# Side-chain substitutions in a helical minibinder against RecO

The site on the DNA repair protein RecO from Acetatifactor posed a problem of mixed chemistry. Aromatic and aliphatic side chains lay among charges of both signs, so a binder had to cover nonpolar surface while accommodating polar groups. The starting design was a 63-residue minibinder that presented two helices and a loop to this site.

Target sequence: MQDYIWVTGIILKQSPAGEYDRRISLLTREKGKVAAFARGARKPGSRLAAATIPFSFGNFKLYEGRSSYTLSEADVKNYFEELRSDYIGACYGMYFAEVTDFCTREGNDEREMMKLLYQSLRALCAASLPNPLVRCIFECRTMAVNGEFPRDFTKEAFAELAGAGEAEDSTLYALRYITSSPVEKLYTFNVTNSVLGQLQAVADRYMKRFAGHQFKSLEVLQTLC

Starting binder: NGWVKIYKIIAKKIKKKFKKLRKKAKKKGDDKEAEKLYKKYKKILRKLKELLREMIGDEEDLQ

Backbone model:
């Protein structure tokens, strides 16, 4: 038990593990997506109780066992607390976490997905862009990171991309920007309602191909909106 | 934990929305639509509970 590592990560989900413990899914910079046990996290007064729920982001001290990690300490840097008083934003955050969990794997380099999730949650907290636009940017960039999104955005290709209609130039520019810009700069532009509608059409079409199922969080969100 | 508060707010909003829709359907005499809306409501509420089990640290607090 002397081989501790510190990782930077974000809690994606958790579940009970026996009477006193939690099993967590943690997306990390250093180790990809990891499963870990948070011993005693369910005991009264546990220091790990708050740190092991989504969307705790920060530094986590892991000890590597034979078959799994154990979480011993957490230094949370951002709880994304604004979402806890914004139930619509919280629904979008749950959706982003559900999609991220779907498309990330243990042992993979998931740094791009971790940065994207972090910046997307920040964008929801800032509330400076419409949540539907934040969603479209997140969806398109997620698919691009996973190699499941087009790279060529011409007017000629748009009918195939969206399933109907002629693209506005601003839509094509936005798609190029979303797929090629640094993750830290994705949430720096707004669009017209017309362009947003075109972005939504592309995102919806490709998300159906990308995921073979309906996300629970999206169904809840669509009911609320 | 603020996620319990979020669950309660979302559940209340969903309940209110479907109550309004079902009342509208019953006033029009569309009992089939009212039953369909009730089933939809129960389905969405189940999915919300599943999500919160993954988000809430102490699931006992939801029971």
């Amino acid at each position: 038990m002397q081989d501790y590592i510190w990782v930077t990560g974000i809690i994606l989900k958790q579940s009970p593990a026996g009477e006193y413990d939690r099993r967590i899914s943690l997306l990390t910079r250093e180790k990809g997506k990891v499963a870990a046990f948070a011993r005693g996290a369910r005991k009264p007064g546990s220091r790990l109780a708050a740190a092991t729920i989504p969307f705790s982001f920060g530094n986590f001290k892991l000890y590597e066992g034979r078959s799994s990690y154990t979480l011993s300490e957490a230094d949370v840097k951002n709880y994304f607390e604004e979402l806890r008083s914004d139930y619509i934003g919280a629904c979008y955050g749950m959706y982003f976490a559900e999609v991220t969990d779907f498309c990330t794997r243990e042992g993979n380099d998931e740094r791009e997905m971790m940065k994207l999730l972090y910046q997307s949650l920040r964008a929801l907290c800032a509330a400076s862009l419409p949540n539907p636009l934040v969603r479209c940017i997140f969806e398109c960039r997620t698919m691009a990171v996973n190699g499941e999104f087009p790279r060529d955005f011409t007017k000629e290709a748009f009918a195939e991309l969206a399933g109907a209609g002629e693209a506005e130039d601003s839509t094509l520019y936005a798609l190029r920007y979303i797929t090629s810009s640094p993750v830290e700069k994705l949430y720096t532009f707004n669009v017209t309602n017309s362009v947003l509608g075109q972005l939504q059409a592309v995102a919806d079409r490709y998300m159906k191909r990308f995921a073979g199922h309906q996300f629970k969080s999206l169904e809840v969100l669509q009911t609320l909106c | 934990n603020g996620w319990v508060k979020i669950y309660k707010i979302i559940a209340k909003k969903i309940k209110k929305k479907f109550k309004k829709l079902r009342k509208k359907a019953k006033k029009k005499g569309d009992d089939k639509e009212a039953e369909k809306l009730y089933k939809k409501y129960k389905k969405i509420l189940r999915k919300l509970k599943e999500l919160l089990r993954e988000m809430i640290g102490d699931e006992e607090d939801l029971q």

All structures were computer models, and every effect on binding was predicted from them rather than measured. Each mutant was compared with the parent sequence, the best design up to that point, and replaced it only if it fared better.

## 1. Positions 13 and 56

The first mutant combined K to F at position 13, which lay against target Y87 from helix 1, with I to L at loop position 56, whose backbone hydrogen-bonded to target Q14. The pair seemed to diminish predicted affinity. Binder F13 met target L224 instead of Y87, while L56 kept the hydrogen bond and reached target P54. Leaving Y87 may have been costly, but neither mutation was isolated.

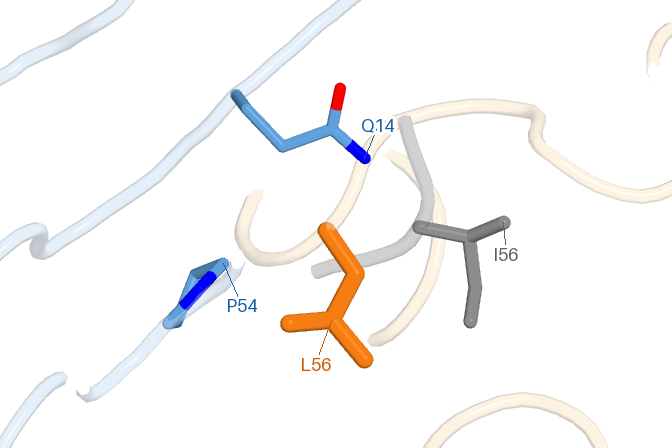
I to L at position 56 near target Q14 and P54, with the old binder overlaid on the new pose (old side chain gray, new orange, target blue). These views use one predicted model apiece and draw its polar contacts as dashes; a bond that most other predictions lack is treated as absent in the text.

## 2. Position 1

N to S at position 1 changed a terminal residue that only grazed target I53. It made no appreciable difference to predicted complex formation. Serine found no stable partner, suggesting that this terminus contributed little.

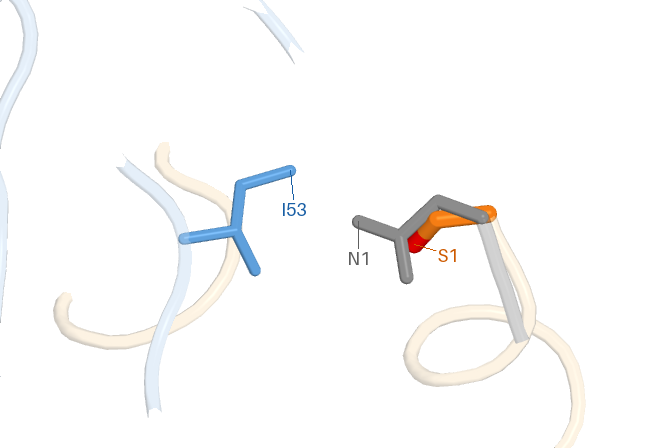
N to S at position 1, with target I53.

## 3. Position 47

K to D at position 47, in helix 2, replaced a lysine that rested against target K216 and formed a salt bridge with target E219. The mutant was predicted to perform like the parent sequence. Aspartate placed a like charge near E219, but new salt bridges from binder K43 to E219 and binder E50 to K216 may have compensated.

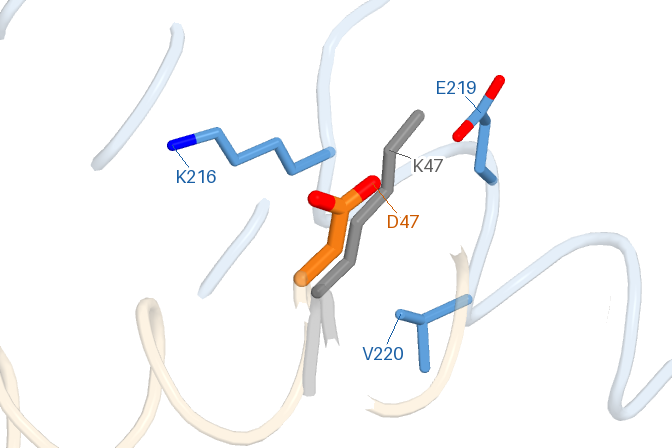
K to D at position 47, with target K216, E219 and V220.

## 4. Positions 1 and 47

N to T at position 1, beside target I53, accompanied K to R at position 47, beside target K216 and E219. Predicted affinity was maintained. Threonine made no lasting contact and arginine preserved the E219 salt bridge. With either charge tolerated, position 47 appeared not to depend on that pairing.

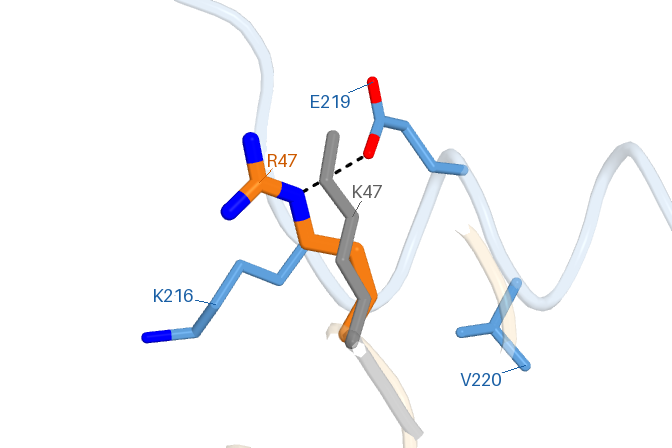
K to R at position 47, with target K216, E219 and V220.

## 5. Positions 44 and 56

I to R at position 44, which contacted target E219 and T223 from helix 2, was paired with I to L at position 56, the backbone partner of target Q14. Together they appeared to weaken modelled binding. Arginine hydrogen-bonded to both E219 and T223 and formed a salt bridge with E219, while binder K47 lost its own. L56 lost the bond to Q14. The added polar contacts evidently did not offset the losses.

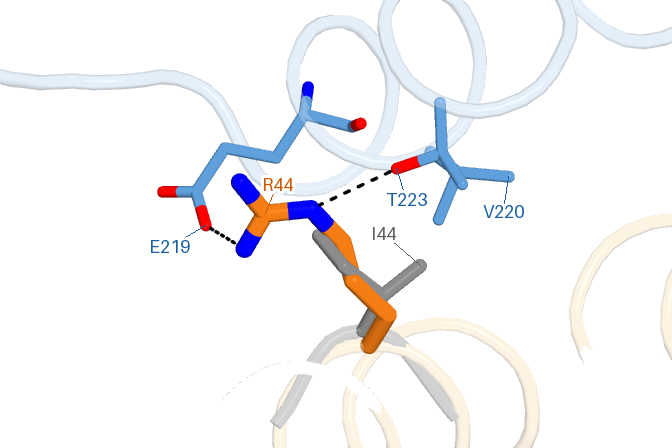
I to R at position 44, with target E219, V220 and T223.

## 6. Position 47

K to Y at position 47 substituted an aromatic ring for the lysine touching target K216 and E219. The result was a predicted gain, and this mutant became the parent sequence. Tyrosine lay against both residues without a salt bridge, and binder E50 paired with K216. The broad ring plausibly covered their aliphatic stems better than lysine, aspartate or arginine had.

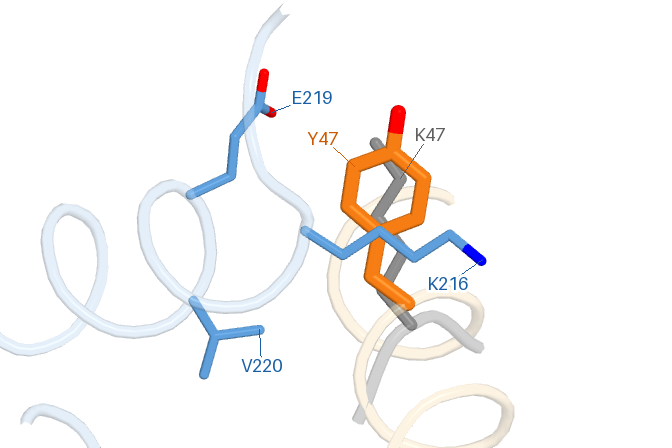
K to Y at position 47, with target K216, E219 and V220.

## 7. Positions 3 and 13

W to V at position 3 was combined with K to W at position 13. Binder W3, in helix 1, had touched target I53, P54, F55 and R84 and hydrogen-bonded to the P54 backbone, while binder K13 had touched target Y87. The mutant was predicted to fall far below the parent sequence. Valine held no stable contact, W13 moved to target T223 and L224, and the binder shifted. Losing the large indole and its hydrogen bond was a likely cause, although W13 may have contributed.

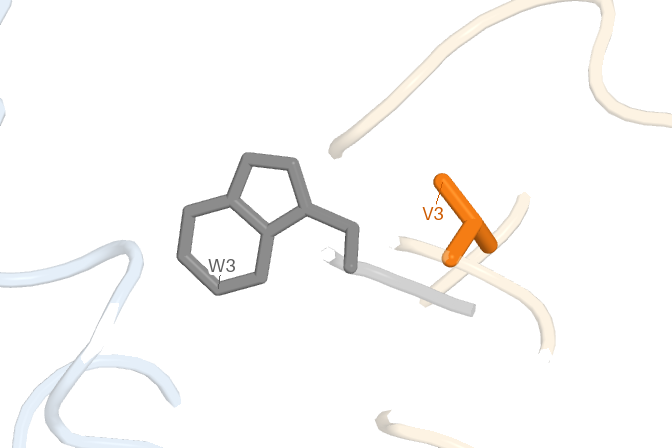
W to V at position 3, with the old binder overlaid on the new pose and no target residue close enough to draw.

## 8. Positions 17 and 47

K to L at position 17, a hydrogen-bond donor to the backbone of target T223, came with Y to A at position 47, which covered target K216 and E219. Predicted affinity decreased. Leucine still touched T223 but lacked the hydrogen bond, and alanine reached only K216. Either loss could have accounted for the decline.

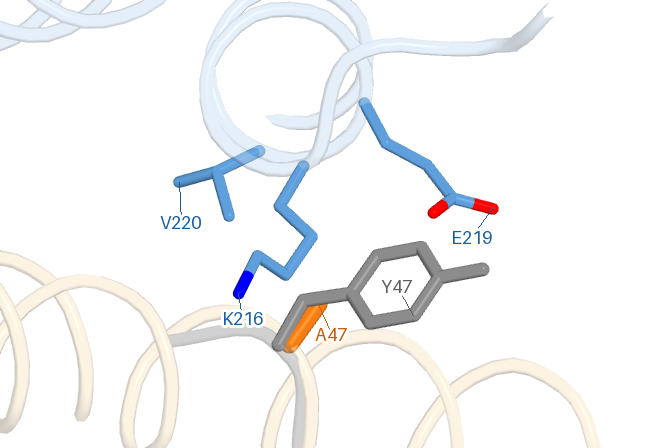
Y to A at position 47, with target K216, E219 and V220.

## 9. Positions 14 and 55

This mutant carried I to Q at position 14, which faced target T223 and L224 from helix 1, and M to W at position 55, which touched target K13, Q14, F55 and M94 from helix 2. The pair seemed to reduce computed affinity sharply. The glutamine hydrogen-bonded to T223, and the tryptophan met target P54, F55, G93 and M94, but binder positions 55 and 57 lost their backbone bonds to target Q14. An amide beside L224, an oversized ring, or both may have been responsible.

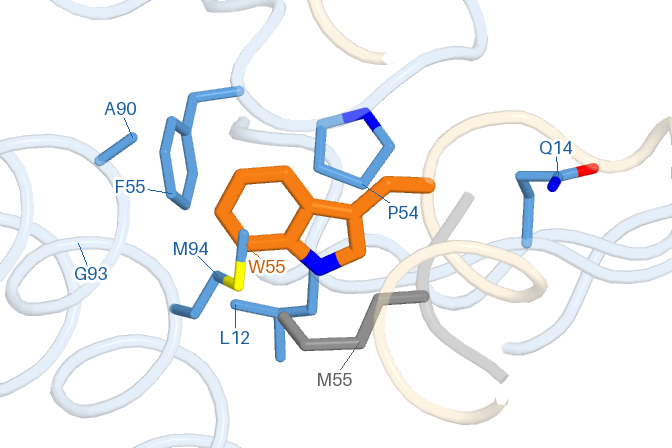
M to W at position 55, with target residues including Q14, P54, F55, G93 and M94.

## 10. Position 51

L to E at position 51 altered a helix 2 residue lying against target K216 and S217. The consequence for complex formation was a predicted loss. Glutamate found no steady partner, and binder I44 lost contact with target V220 and T223. A carboxylate was probably costly to desolvate here, particularly near target E98.

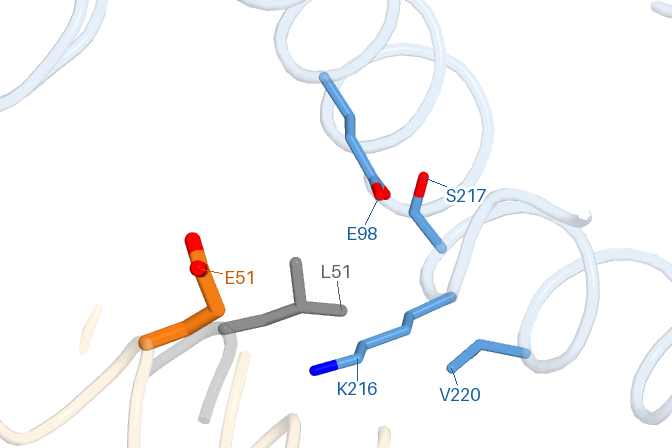
L to E at position 51, with target E98, K216, S217 and V220.

## 11. Positions 51 and 54

L to Y at position 51, beside target K216 and S217, was joined by E to K at position 54, which formed a salt bridge with K216. The mutant greatly underperformed the parent sequence in the predictions. Tyrosine contacted target M94 instead, and binder K54 only brushed target K13 and Q14. Reversing the charge near target lysines may have hurt, but the tyrosine's share was unresolved.

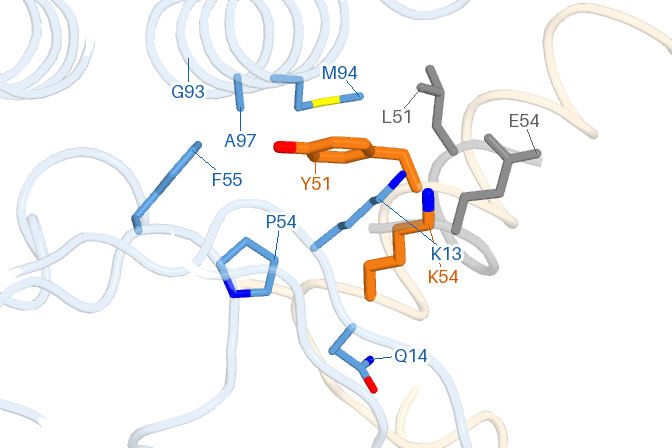
L to Y at position 51 and E to K at position 54, with target residues including K13, Q14 and M94.

## 12. Positions 13 and 48

K to R at position 13, against target Y87, was tested with L to K at position 48, against target V220. Expected affinity fell relative to the parent sequence. Arginine retained Y87 and added target L224, whereas binder K48 scarcely reached V220. Exchanging a nonpolar contact for a charge seemed the likelier cause, though this was not isolated.

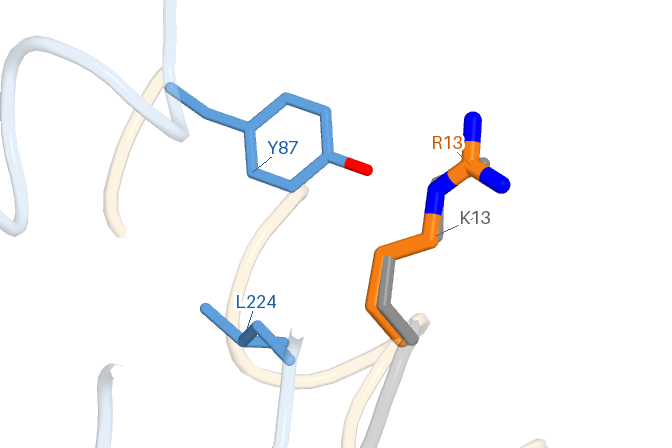
K to R at position 13, with target Y87 and L224.

## 13. Position 55

M to F at position 55 replaced the methionine touching target K13, Q14, F55 and M94. It seemed to leave predicted affinity intact. The ring settled against target P54, F55 and M94, apparently an equivalent way to fill this nonpolar patch.

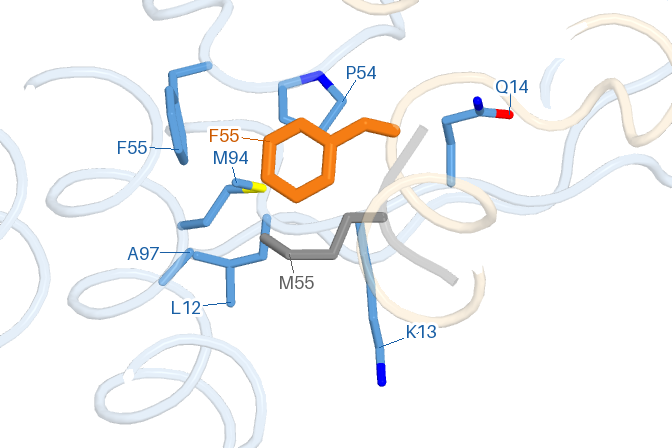
M to F at position 55, with target residues including P54, F55 and M94.

## 14. Position 51

L to W at position 51 enlarged the side chain facing target K216 and S217. Predicted complex formation was essentially unchanged. Tryptophan contacted target M94, while binder W3 lost its hold on target I53 and P54. Bulk was therefore tolerated, perhaps because gains and losses cancelled.

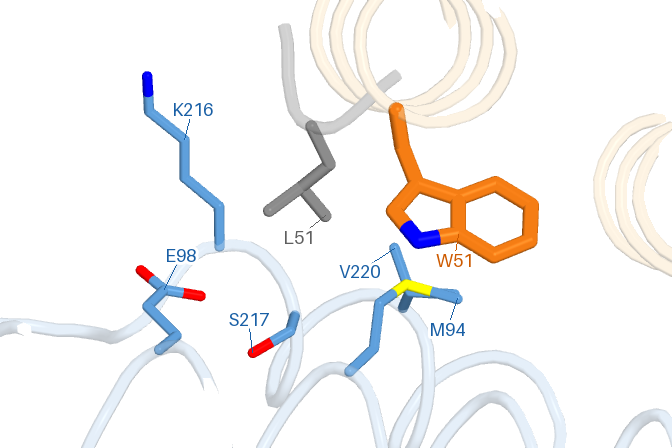
L to W at position 51, with target M94, E98, K216, S217 and V220.

## 15. Positions 10 and 57

I to V at position 10, which touched target Y87 and C91 from helix 1, was combined with G to D at loop position 57, a backbone partner of target Q14. The mutant was predicted to outperform the parent sequence and replaced it. Valine kept both contacts and added target L224, while aspartate formed salt bridges with target R22 and R42. Charge complementarity was an attractive explanation, but valine may also have helped.

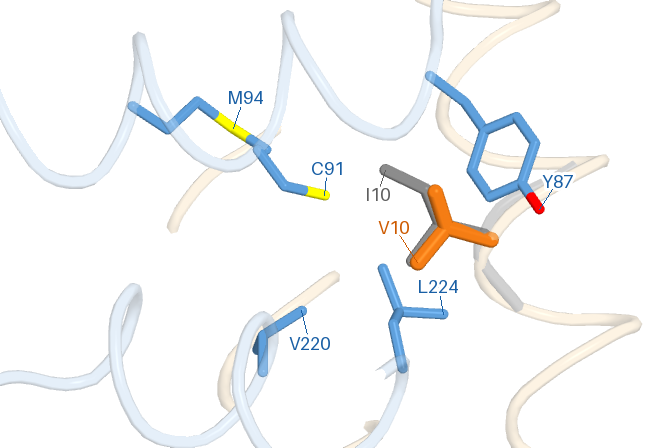
I to V at position 10, with target Y87, C91, M94, V220 and L224.

## 16. Positions 1 and 17

N to E at position 1, which had no stable partner, accompanied K to Q at position 17, which hydrogen-bonded to target T223. Modelled affinity decreased. E1 remained unengaged and Q17 preserved the bond, although binder D57 lost a backbone bond to target R42. The local contacts did not explain the decline.

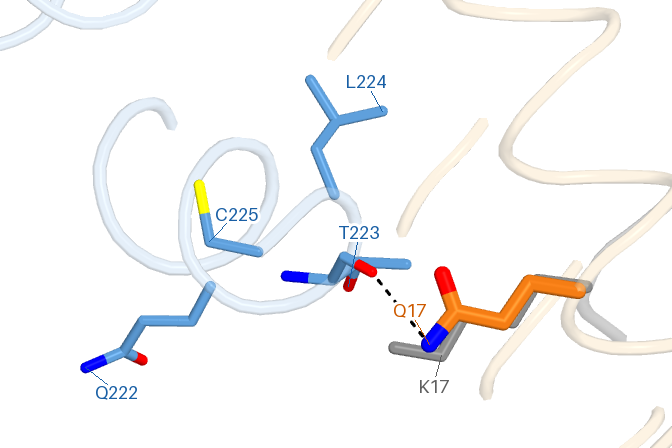
K to Q at position 17, with target Q222, T223, L224 and C225.

## 17. Positions 51 and 55

L to V at position 51, beside target K216 and S217, was paired with M to F at position 55, against target P54, F55 and M94. The pair seemed to enhance predicted affinity and was retained. Valine added M94 to its contacts, and phenylalanine kept the methionine's partners. Because phenylalanine alone had been neutral in an earlier parent sequence, the gain may have come from valine or from their combined fit around M94.

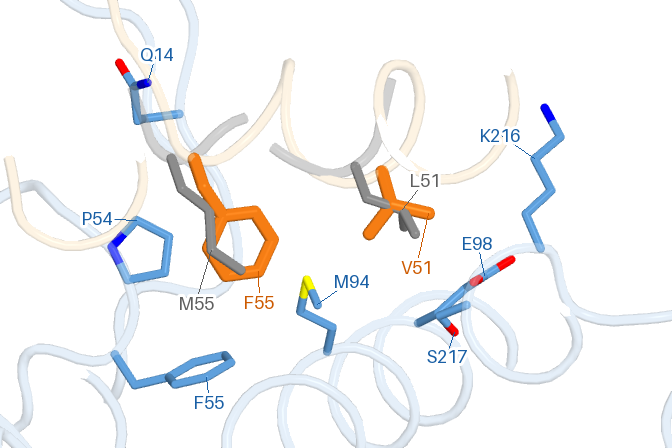
L to V at position 51 and M to F at position 55, with target residues including P54, F55, M94, K216 and S217.

## The resulting design and the preferences of the site

The best design carried V10, Y47, V51, F55 and D57. It was predicted to bind far better than the starting binder, with a confidently modelled interface.

Final binder: NGWVKIYKIVAKKIKKKFKKLRKKAKKKGDDKEAEKLYKKYKKILRYLKEVLREFIDDEEDLQ

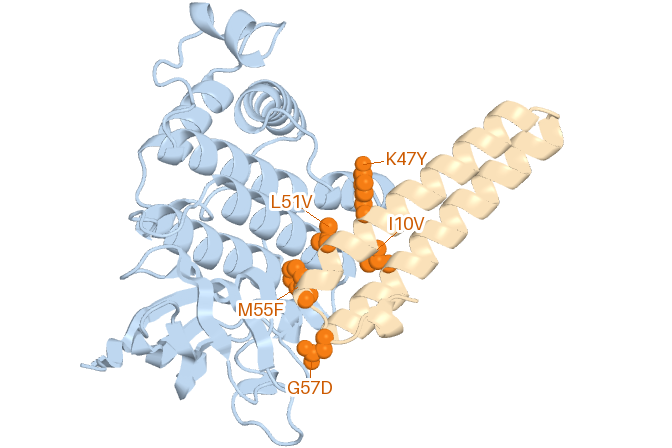
The final complex, with the target pale blue, the binder pale orange and side chains that differ from the start as orange spheres.

The predictions favored a nonpolar core with polar contacts at its edges. In helix 1, binder W3 covered target P54 and F55, aliphatic residues at positions 6, 9 and 10 met target Y87, and I14 and K17 engaged target T223. In helix 2, the preferred arrangement placed aliphatic residues at positions 44 and 48 against target V220, tyrosine at 47 across target K216 and E219, and valine at 51 with phenylalanine at 55 around target M94. The following loop offered backbone bonding to target Q14 and an aspartate at 57 for target R22 and R42.

The predictions disfavored glutamate at binder position 51. With less certainty, since the mutations came in pairs, they also argued against shrinking W3, placing polar or charged residues at 14, 44 or 48, reversing the charge at 54, introducing tryptophan at 55, and replacing binder K13, K17 or I56.